Mutational analysis of an antibody Fv against H-NS

The target was the histone family nucleoid-structuring protein H-NS from Halorhodospira, possibly a single domain of it.

Target sequence: MTSKQLEAINLEAFTDQELDTLEKRVAKERKRRDRSRIEEAEREIRLVAAKYGIKLEEALSDLNGRTGPSRRRVPPKYRHPHDPDTTWSGRGRTPRWIQEWEQQGGSREELRIAH

Starting Fv, with heavy (HC) and light (LC) chains each numbered sequentially: VH: EVQLVQSGPELKKPGASVKVSCKASGYTFTRYNINWVRQAPGQGLEWMGWILTNTRVPTYADDFKGRFVFSLDTSVSTAYLQISSLKAEDTAVYYCERLGKSSNWGQGTLVTVSS VL: DIQVTQSPSSLSASVGDRVTITCITSTDIDDELNWYQQKPGKVPKLLISGASKLLPGVPSRFSGSGSGTDFTLTISSLQPEDVATYYCLQLPGPYLTFGQGTKVEIK

Modelled complex:
Amino acid sequence: MTSKQLEAINLEAFTDQELDTLEKRVAKERKRRDRSRIEEAEREIRLVAAKYGIKLEEALSDLNGRTGPSRRRVPPKYRHPHDPDTTWSGRGRTPRWIQEWEQQGGSREELRIAH
Amino acid sequence: EVQLVQSGPELKKPGASVKVSCKASGYTFTRYNINWVRQAPGQGLEWMGWILTNTRVPTYADDFKGRFVFSLDTSVSTAYLQISSLKAEDTAVYYCERLGKSSNWGQGTLVTVSS
Amino acid sequence: DIQVTQSPSSLSASVGDRVTITCITSTDIDDELNWYQQKPGKVPKLLISGASKLLPGVPSRFSGSGSGTDFTLTISSLQPEDVATYYCLQLPGPYLTFGQGTKVEIK
């Protein structure tokens, strides 16, 4: 679709329901593209690891080793409510599962890992 | 082997109370949350709510706010559902579920409320 | 609160038919949807987690697809042992919601 074709779209002619449908379709396509980019990046990373005769898991383990014993790993602070292996340190960008939890009226402190 | 074993069937009169137990084994109890699910005779599954086993925080679906109370005894890896002021429409099978990337269900507890 | 609409409420099909069940959510839930099977007189069983991931031991004729708001469970070739009620469960918390269920029968 060219820029000219996009400008020809008459949004005022759409019903509210049609606008909602269009918005959802745009959002769905953007998400599909994000997944496609992530999948392609993962595929490329695996190919690079294979090129040097290493499994991806070994390469990631070695990379973690370079950040090594002189650099303390940040302990997990929150646990995903449906996947106990998914955790978040509380540092950096807020994961989507925390954002969704809070958007639906939850508090992240409900998901806190007790020590 | 992961197991959730629920207490046996209950026959109650309107106005009474009942406490259903769900004893978990085969895993670290506080790593997974416990769902409570109701199924009235001939009806579909209703999510009643859950209890976050790590923080002991219960969440109740709107229809189950009030007479329904979730609790835990982590020393014996057991979740409880208490229903007070029983009504005939509380007649159902009550399930506990450990939800994660896999799922394990209790065998269900039939609560019958009849005058 | 996230609304879930599951369709159809029931269906009847012949052995070998392709069966399709849908769940539509009121908001984008990414791939955070599970599919359950409940055979008559049995406890529910998880078939598919995260919209598309078959659990171990689930026959390959079952598949899940979709993301965002539109989700589909497909049985590529219906077998007699697939007679059950099927439910989706939306997972973004703190409130979860089952679909209304789809009762699948053999003609």

All structures and outcomes described here were predicted by computation, and none was measured experimentally.

1. LC p.Gly93Ser + p.Pro94Val gave a loss of predicted affinity relative to the starting design, the first incumbent. In CDR-L3, Pro94 had packed against target Trp101, Gln104 and Gly106, while Gly93 had only grazed that surface. The variant could not be placed reliably on the target, and neither mutation could be blamed individually.

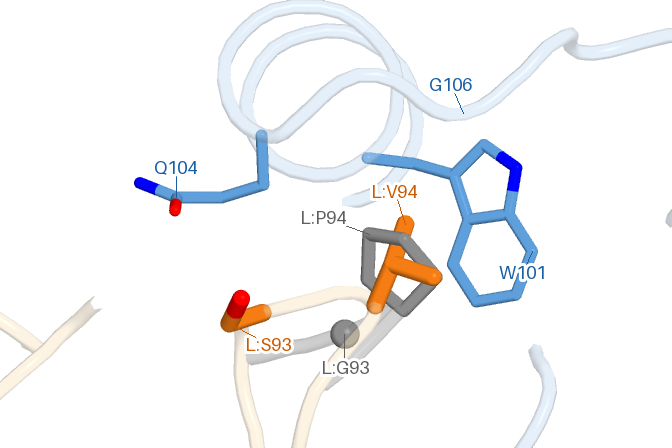
LC p.Gly93Ser + p.Pro94Val overlaid on the earlier pose near target Trp101, Gln104 and Gly106, with old side chains gray, new ones orange and target residues blue. In every panel, a dashed line is a polar contact in that particular model; only those that persist from model to model count as bonds in the text.

2. LC p.Pro92Asn was tried next, and modelled binding dropped. Pro92, also in CDR-L3, had made only glancing contact with target Glu100. No dependable pose emerged, so the contacts offered no explanation, although replacing a proline may have loosened the loop in this sequence context.

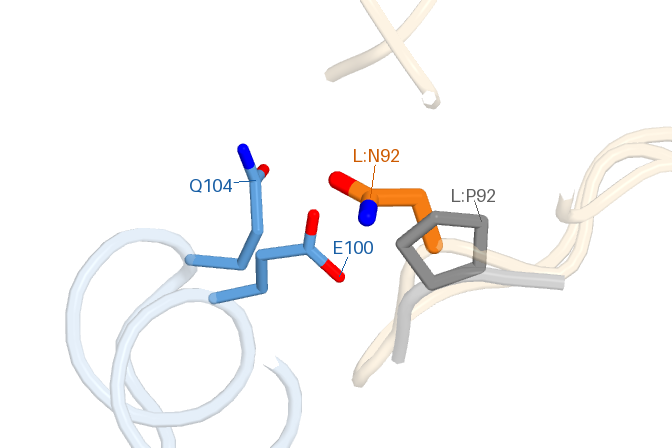
LC p.Pro92Asn overlaid on the earlier pose beside target Glu100 and Gln104.

3. The HC p.Trp50Ile + LC p.Pro94Leu variant had a higher predicted affinity than the incumbent. In CDR-H2, Trp50 had rested against target Pro81, His82 and Trp101, whereas the smaller isoleucine merely brushed the first two. LC Leu94 kept the proline's packing and added a backbone hydrogen bond to target Gln104. The backbones of LC Asp28, Gly93 and Tyr95 also gained bonds to target Arg96, His82 and Gln104, respectively, while HC Arg31, HC Asn54 and LC Ile2 lost contacts. Less bulk and a freer backbone may have let CDR-L3 settle against the target, but their contributions were not separated. Both mutations were carried forward.

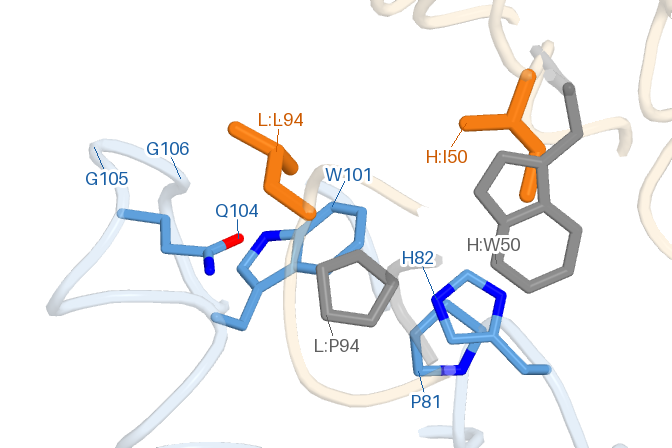
HC p.Trp50Ile + LC p.Pro94Leu with target Pro81, His82, Trp101 and Gln104.

4. After HC p.Leu99Gln + p.Lys101Arg, predicted affinity stood far below the incumbent's. In CDR-H3, Leu99 had lain at the margin of target His82 and Pro84, and Lys101 had packed against target Asp83 and Asp85, forming a salt bridge with Asp83. Although the positive charge was conserved, no credible complex was obtained. Either the broader arginine group or the polar glutamine could have been responsible.

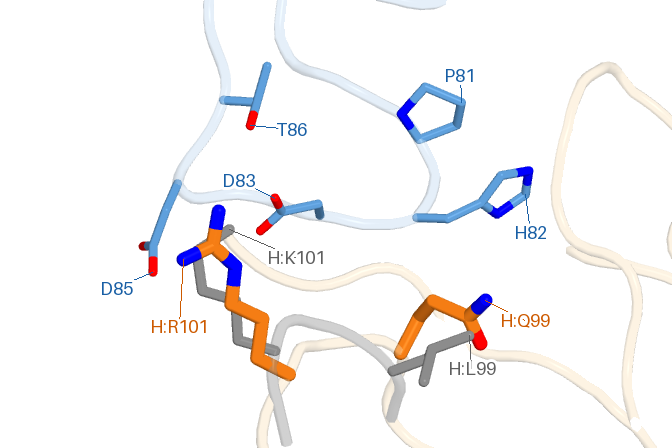
HC p.Leu99Gln + p.Lys101Arg overlaid on the earlier pose near target His82, Asp83 and Asp85.

5. LC p.Tyr95Asn was a regression from the incumbent in computed binding. This CDR-L3 position kept its backbone hydrogen bond to target Gln104 but no longer packed against that residue. New contact between LC Leu94 and target Gly105 evidently did not compensate, suggesting that the aromatic ring supplied useful surface that asparagine lacked.

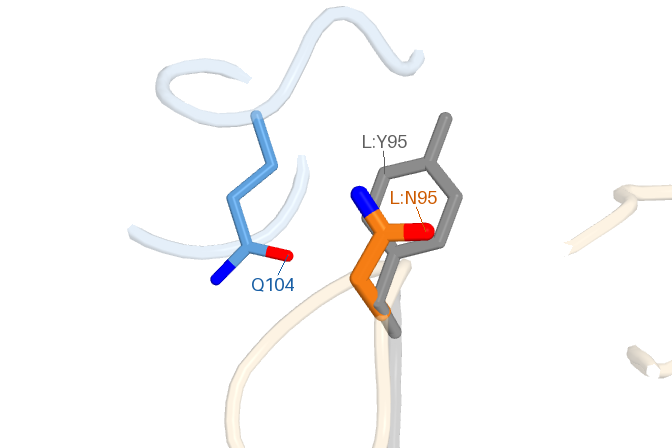
LC p.Tyr95Asn beside target Gln104.

6. With HC p.Ile50Arg + LC p.Tyr95Phe, the Fv was predicted to bind about as well as the incumbent, which was retained. HC Arg50 reached target Trp101, and LC Phe95 preserved both the packing and the backbone bond at target Gln104. HC Arg31 and Leu99 gained packing on target Pro84 and His82, respectively, while LC Gly93 lost its bond to His82. The tyrosine hydroxyl appeared dispensable, though the two mutations might have offset each other.

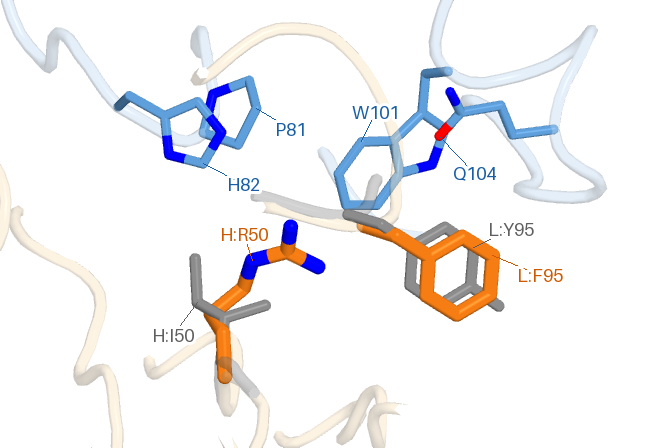
HC p.Ile50Arg + LC p.Tyr95Phe with target Pro81, His82, Trp101 and Gln104.

7. HC p.Leu52Trp produced a large loss of predicted affinity. Leu52 of CDR-H2 had packed against target Trp101 and Glu110. The variant yielded no trustworthy pose, plausibly because an indole ring was too large for the space that leucine filled.

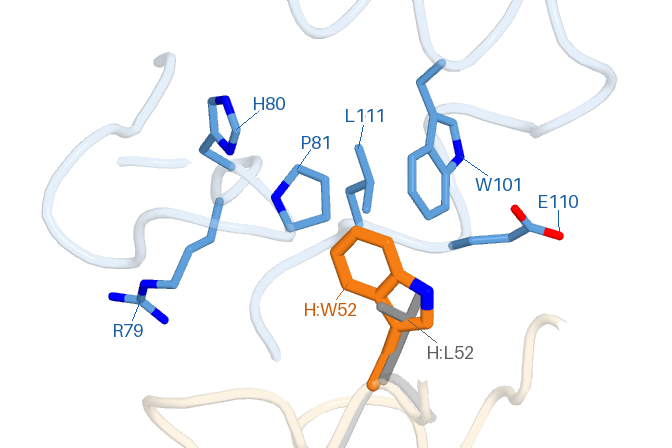
HC p.Leu52Trp overlaid on the earlier pose near target Trp101 and Glu110.

8. LC p.Pro92Asn was tried again, now on the trial 3 design, and modelled binding rose sharply. The proline had packed against target Glu100; asparagine kept that contact, hydrogen-bonded to Glu100 and added a backbone bond to target Gln104. LC Asp30 gained packing on target Arg96, and LC Glu32 no longer lay near the like charge of Glu100. LC Leu91 lost its backbone bond to target His82, and LC Tyr95 its packing on Gln104. A neutral hydrogen-bond donor seemed well suited to this acidic patch, yet the contrast with trial 2 implied that the benefit depended on one or both trial 3 mutations. This variant became the incumbent.

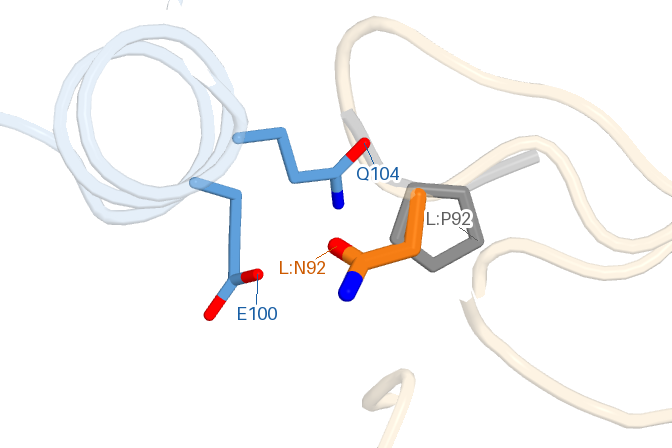
LC p.Pro92Asn with target Glu100 and Gln104.

9. The predicted affinity of HC p.Leu52Gln was much lower than the incumbent's. Glutamine still packed against target Trp101 and Glu110 and even hydrogen-bonded to the latter, but the pose shifted. HC Asn54 lost its bond to the backbone of target Arg112, and HC Thr55 lost both its packing and its hydrogen bond at Glu110. The new polar contact apparently came at the expense of the neighbouring CDR-H2 interactions.

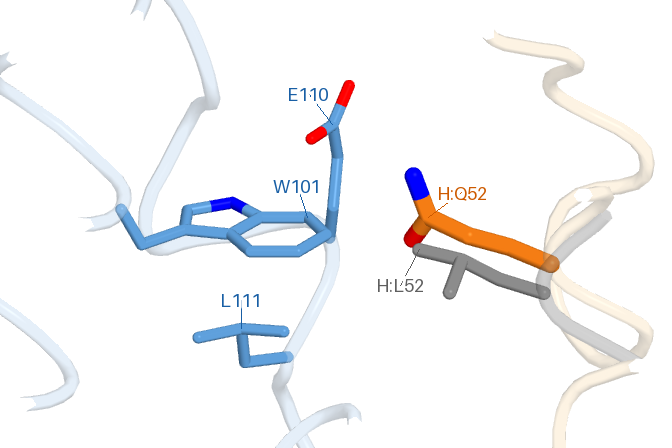
HC p.Leu52Gln with target Trp101, Glu110 and Leu111.

10. Computed affinity after HC p.Asn33Leu + LC p.Asp30Ser fell well below that of the incumbent. Asn33 in CDR-H1 had hydrogen-bonded to the backbone of target Pro81, a bond that a leucine side chain cannot make. Asp30 in CDR-L1 had formed a salt bridge with target Arg96, which neutral serine cannot replace. The complex could not be modelled with confidence, and either loss might have accounted for the result.

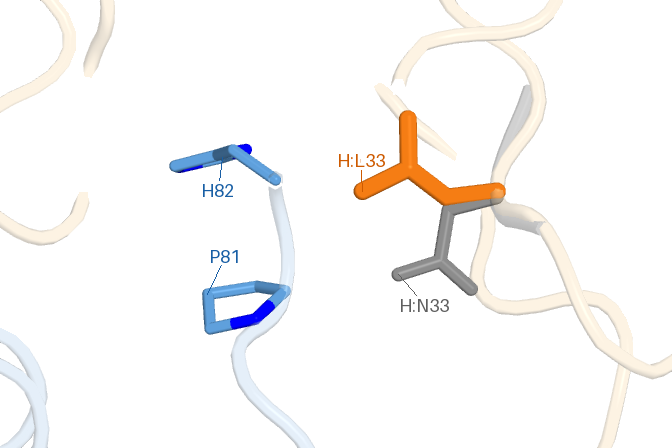
HC p.Asn33Leu overlaid on the earlier pose near target Pro81 and His82.

11. LC p.Leu96Val was a severe regression in predicted binding. Both leucine and valine at this CDR-L3 position packed against target His82, so the contacts did not explain the size of the effect. The shorter, β-branched side chain may have filled the space beside the histidine less well.

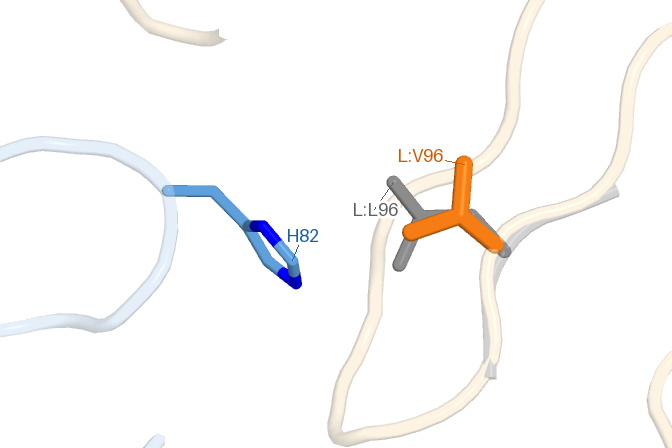
LC p.Leu96Val beside target His82.

12. With HC p.Leu99Val + p.Gly100Glu, the Fv was expected to bind far more loosely. Both original CDR-H3 residues had only skimmed the target loop around His82 and Pro84, and the variant had no reliable pose. Glutamate would add bulk and negative charge near target Asp83, a plausible penalty. However, this was the second unfavourable pair to replace HC Leu99, so that position may also have mattered.

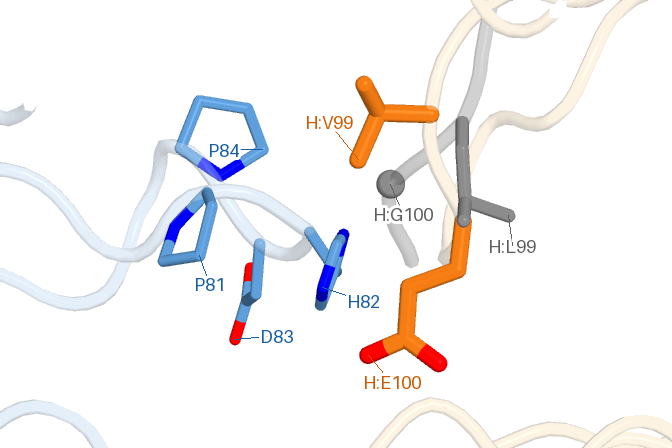
HC p.Leu99Val + p.Gly100Glu overlaid on the earlier pose near target His82, Asp83 and Pro84.

13. HC p.Leu52Val gave a loss of predicted affinity, though a milder one than tryptophan or glutamine had. Valine maintained packing on target Trp101 and Glu110. Elsewhere, HC Arg31 gained contact with target Arg79, and HC Lys101 lost its salt bridge to target Asp83. Together, the substitutions at position 52 suggested a preference for an aliphatic side chain of leucine's size.

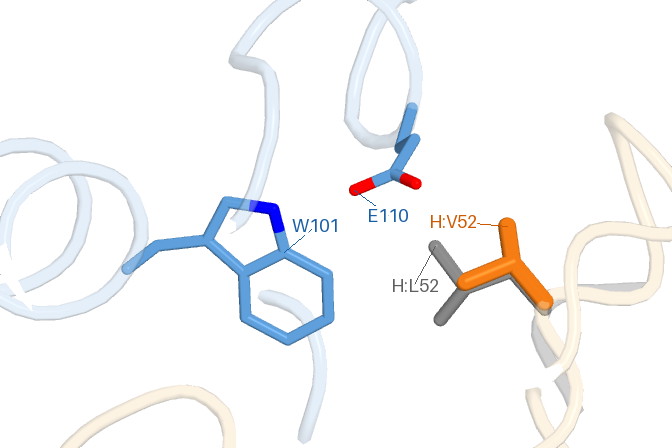
HC p.Leu52Val near target Trp101 and Glu110, with the old binder overlaid on the new pose.

14. HC p.Val57Ala was tried, and modelled binding held roughly steady. Alanine gave up most of the valine's contact with target Glu110, and nearby HC Thr55 lost its packing and hydrogen bond there, while HC Arg31 gained packing on target Pro84. This edge of CDR-H2 therefore appeared tolerant, and the Thr55 losses alone probably did not explain trial 9. The incumbent was kept.

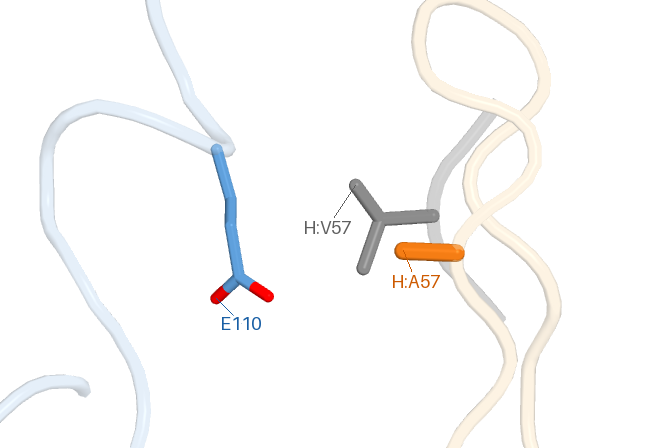
HC p.Val57Ala beside target Glu110.

15. The LC p.Asn92Glu variant had a far lower predicted affinity than the incumbent. Asparagine had hydrogen-bonded to target Glu100 and, through its backbone, to target Gln104. No convincing pose was found with glutamate, which probably replaced a favourable donor with a longer side chain repelled by Glu100.

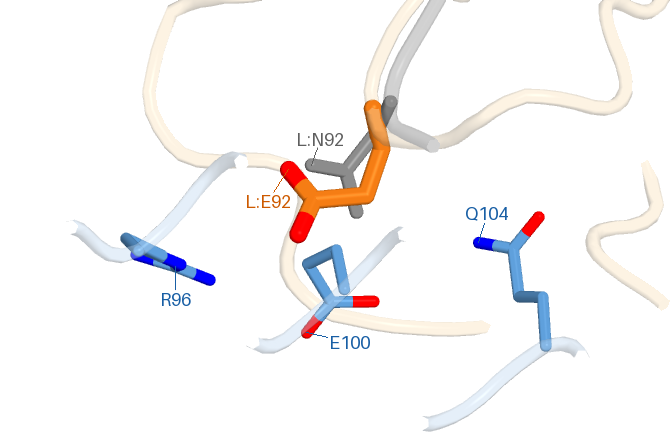
LC p.Asn92Glu overlaid on the earlier pose near target Arg96, Glu100 and Gln104.

16. After LC p.Leu94Lys, predicted affinity stood above the incumbent's. Lysine retained the packing on target Trp101 and the backbone bond to target Gln104, exchanged packing on Gln104 for target Gly106, and formed a salt bridge with target Glu110. Its aliphatic stem seemingly did the work of leucine while its amino group reached a complementary charge. The mutation was retained.

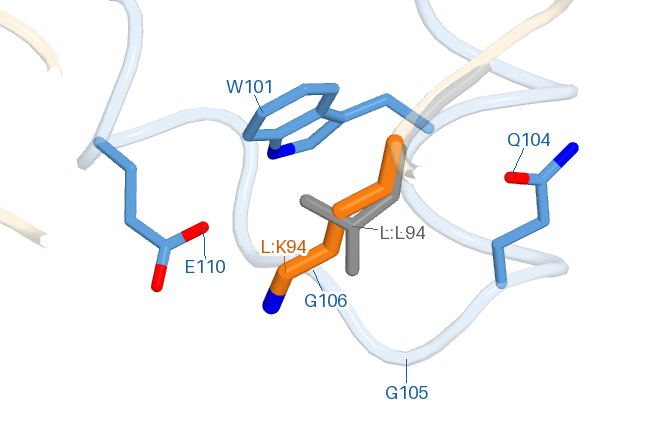
LC p.Leu94Lys with target Trp101, Gln104, Gly106 and Glu110.

The best design overall was that of trial 16, which differed from the start by HC p.Trp50Ile + LC p.Pro92Asn + LC p.Pro94Lys. It had a confidently modelled interface and was predicted to bind far better than the starting Fv.

Final sequence: VH: EVQLVQSGPELKKPGASVKVSCKASGYTFTRYNINWVRQAPGQGLEWMGIILTNTRVPTYADDFKGRFVFSLDTSVSTAYLQISSLKAEDTAVYYCERLGKSSNWGQGTLVTVSS VL: DIQVTQSPSSLSASVGDRVTITCITSTDIDDELNWYQQKPGKVPKLLISGASKLLPGVPSRFSGSGSGTDFTLTISSLQPEDVATYYCLQLNGKYLTFGQGTKVEIK

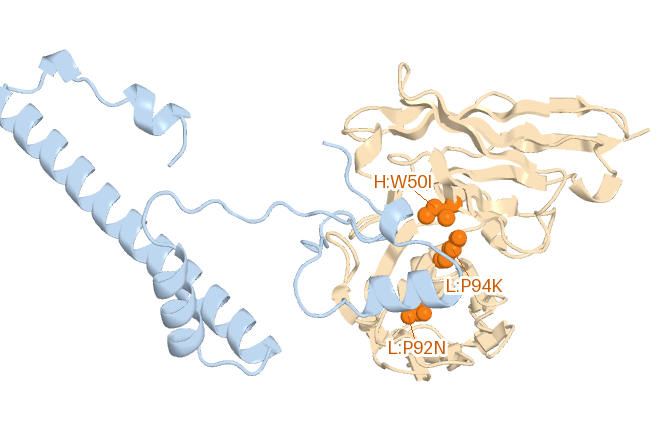
The final complex, with the target pale blue, the binder pale orange and the side chains that differ from the start as orange spheres.

The predictions favoured a binder that engaged both the target's helical surface at Glu100, Trp101, Gln104 and Glu110 and its loop from Pro81 to Asp85. On the helical side, they favoured a neutral hydrogen-bond donor at LC 92, a long, positively charged side chain at LC 94, an aromatic ring at LC 95 and leucine at HC 52. The asparagine at LC 92 helped only after isoleucine at HC 50 and leucine at LC 94 had been introduced together. Against the loop, leucine was preferred at LC 96 beside target His82. Keeping HC Asn33, Leu99, Gly100 and Lys101, along with acidic CDR-L1 residues near target Arg96, also appeared prudent, although the evidence came only from paired mutations and modelled contacts. HC 57 tolerated a smaller side chain. The changes to avoid, according to the predictions, were negative charge at LC 92, a bulkier, polar or shorter residue at HC 52, and a shorter side chain at LC 95 or LC 96.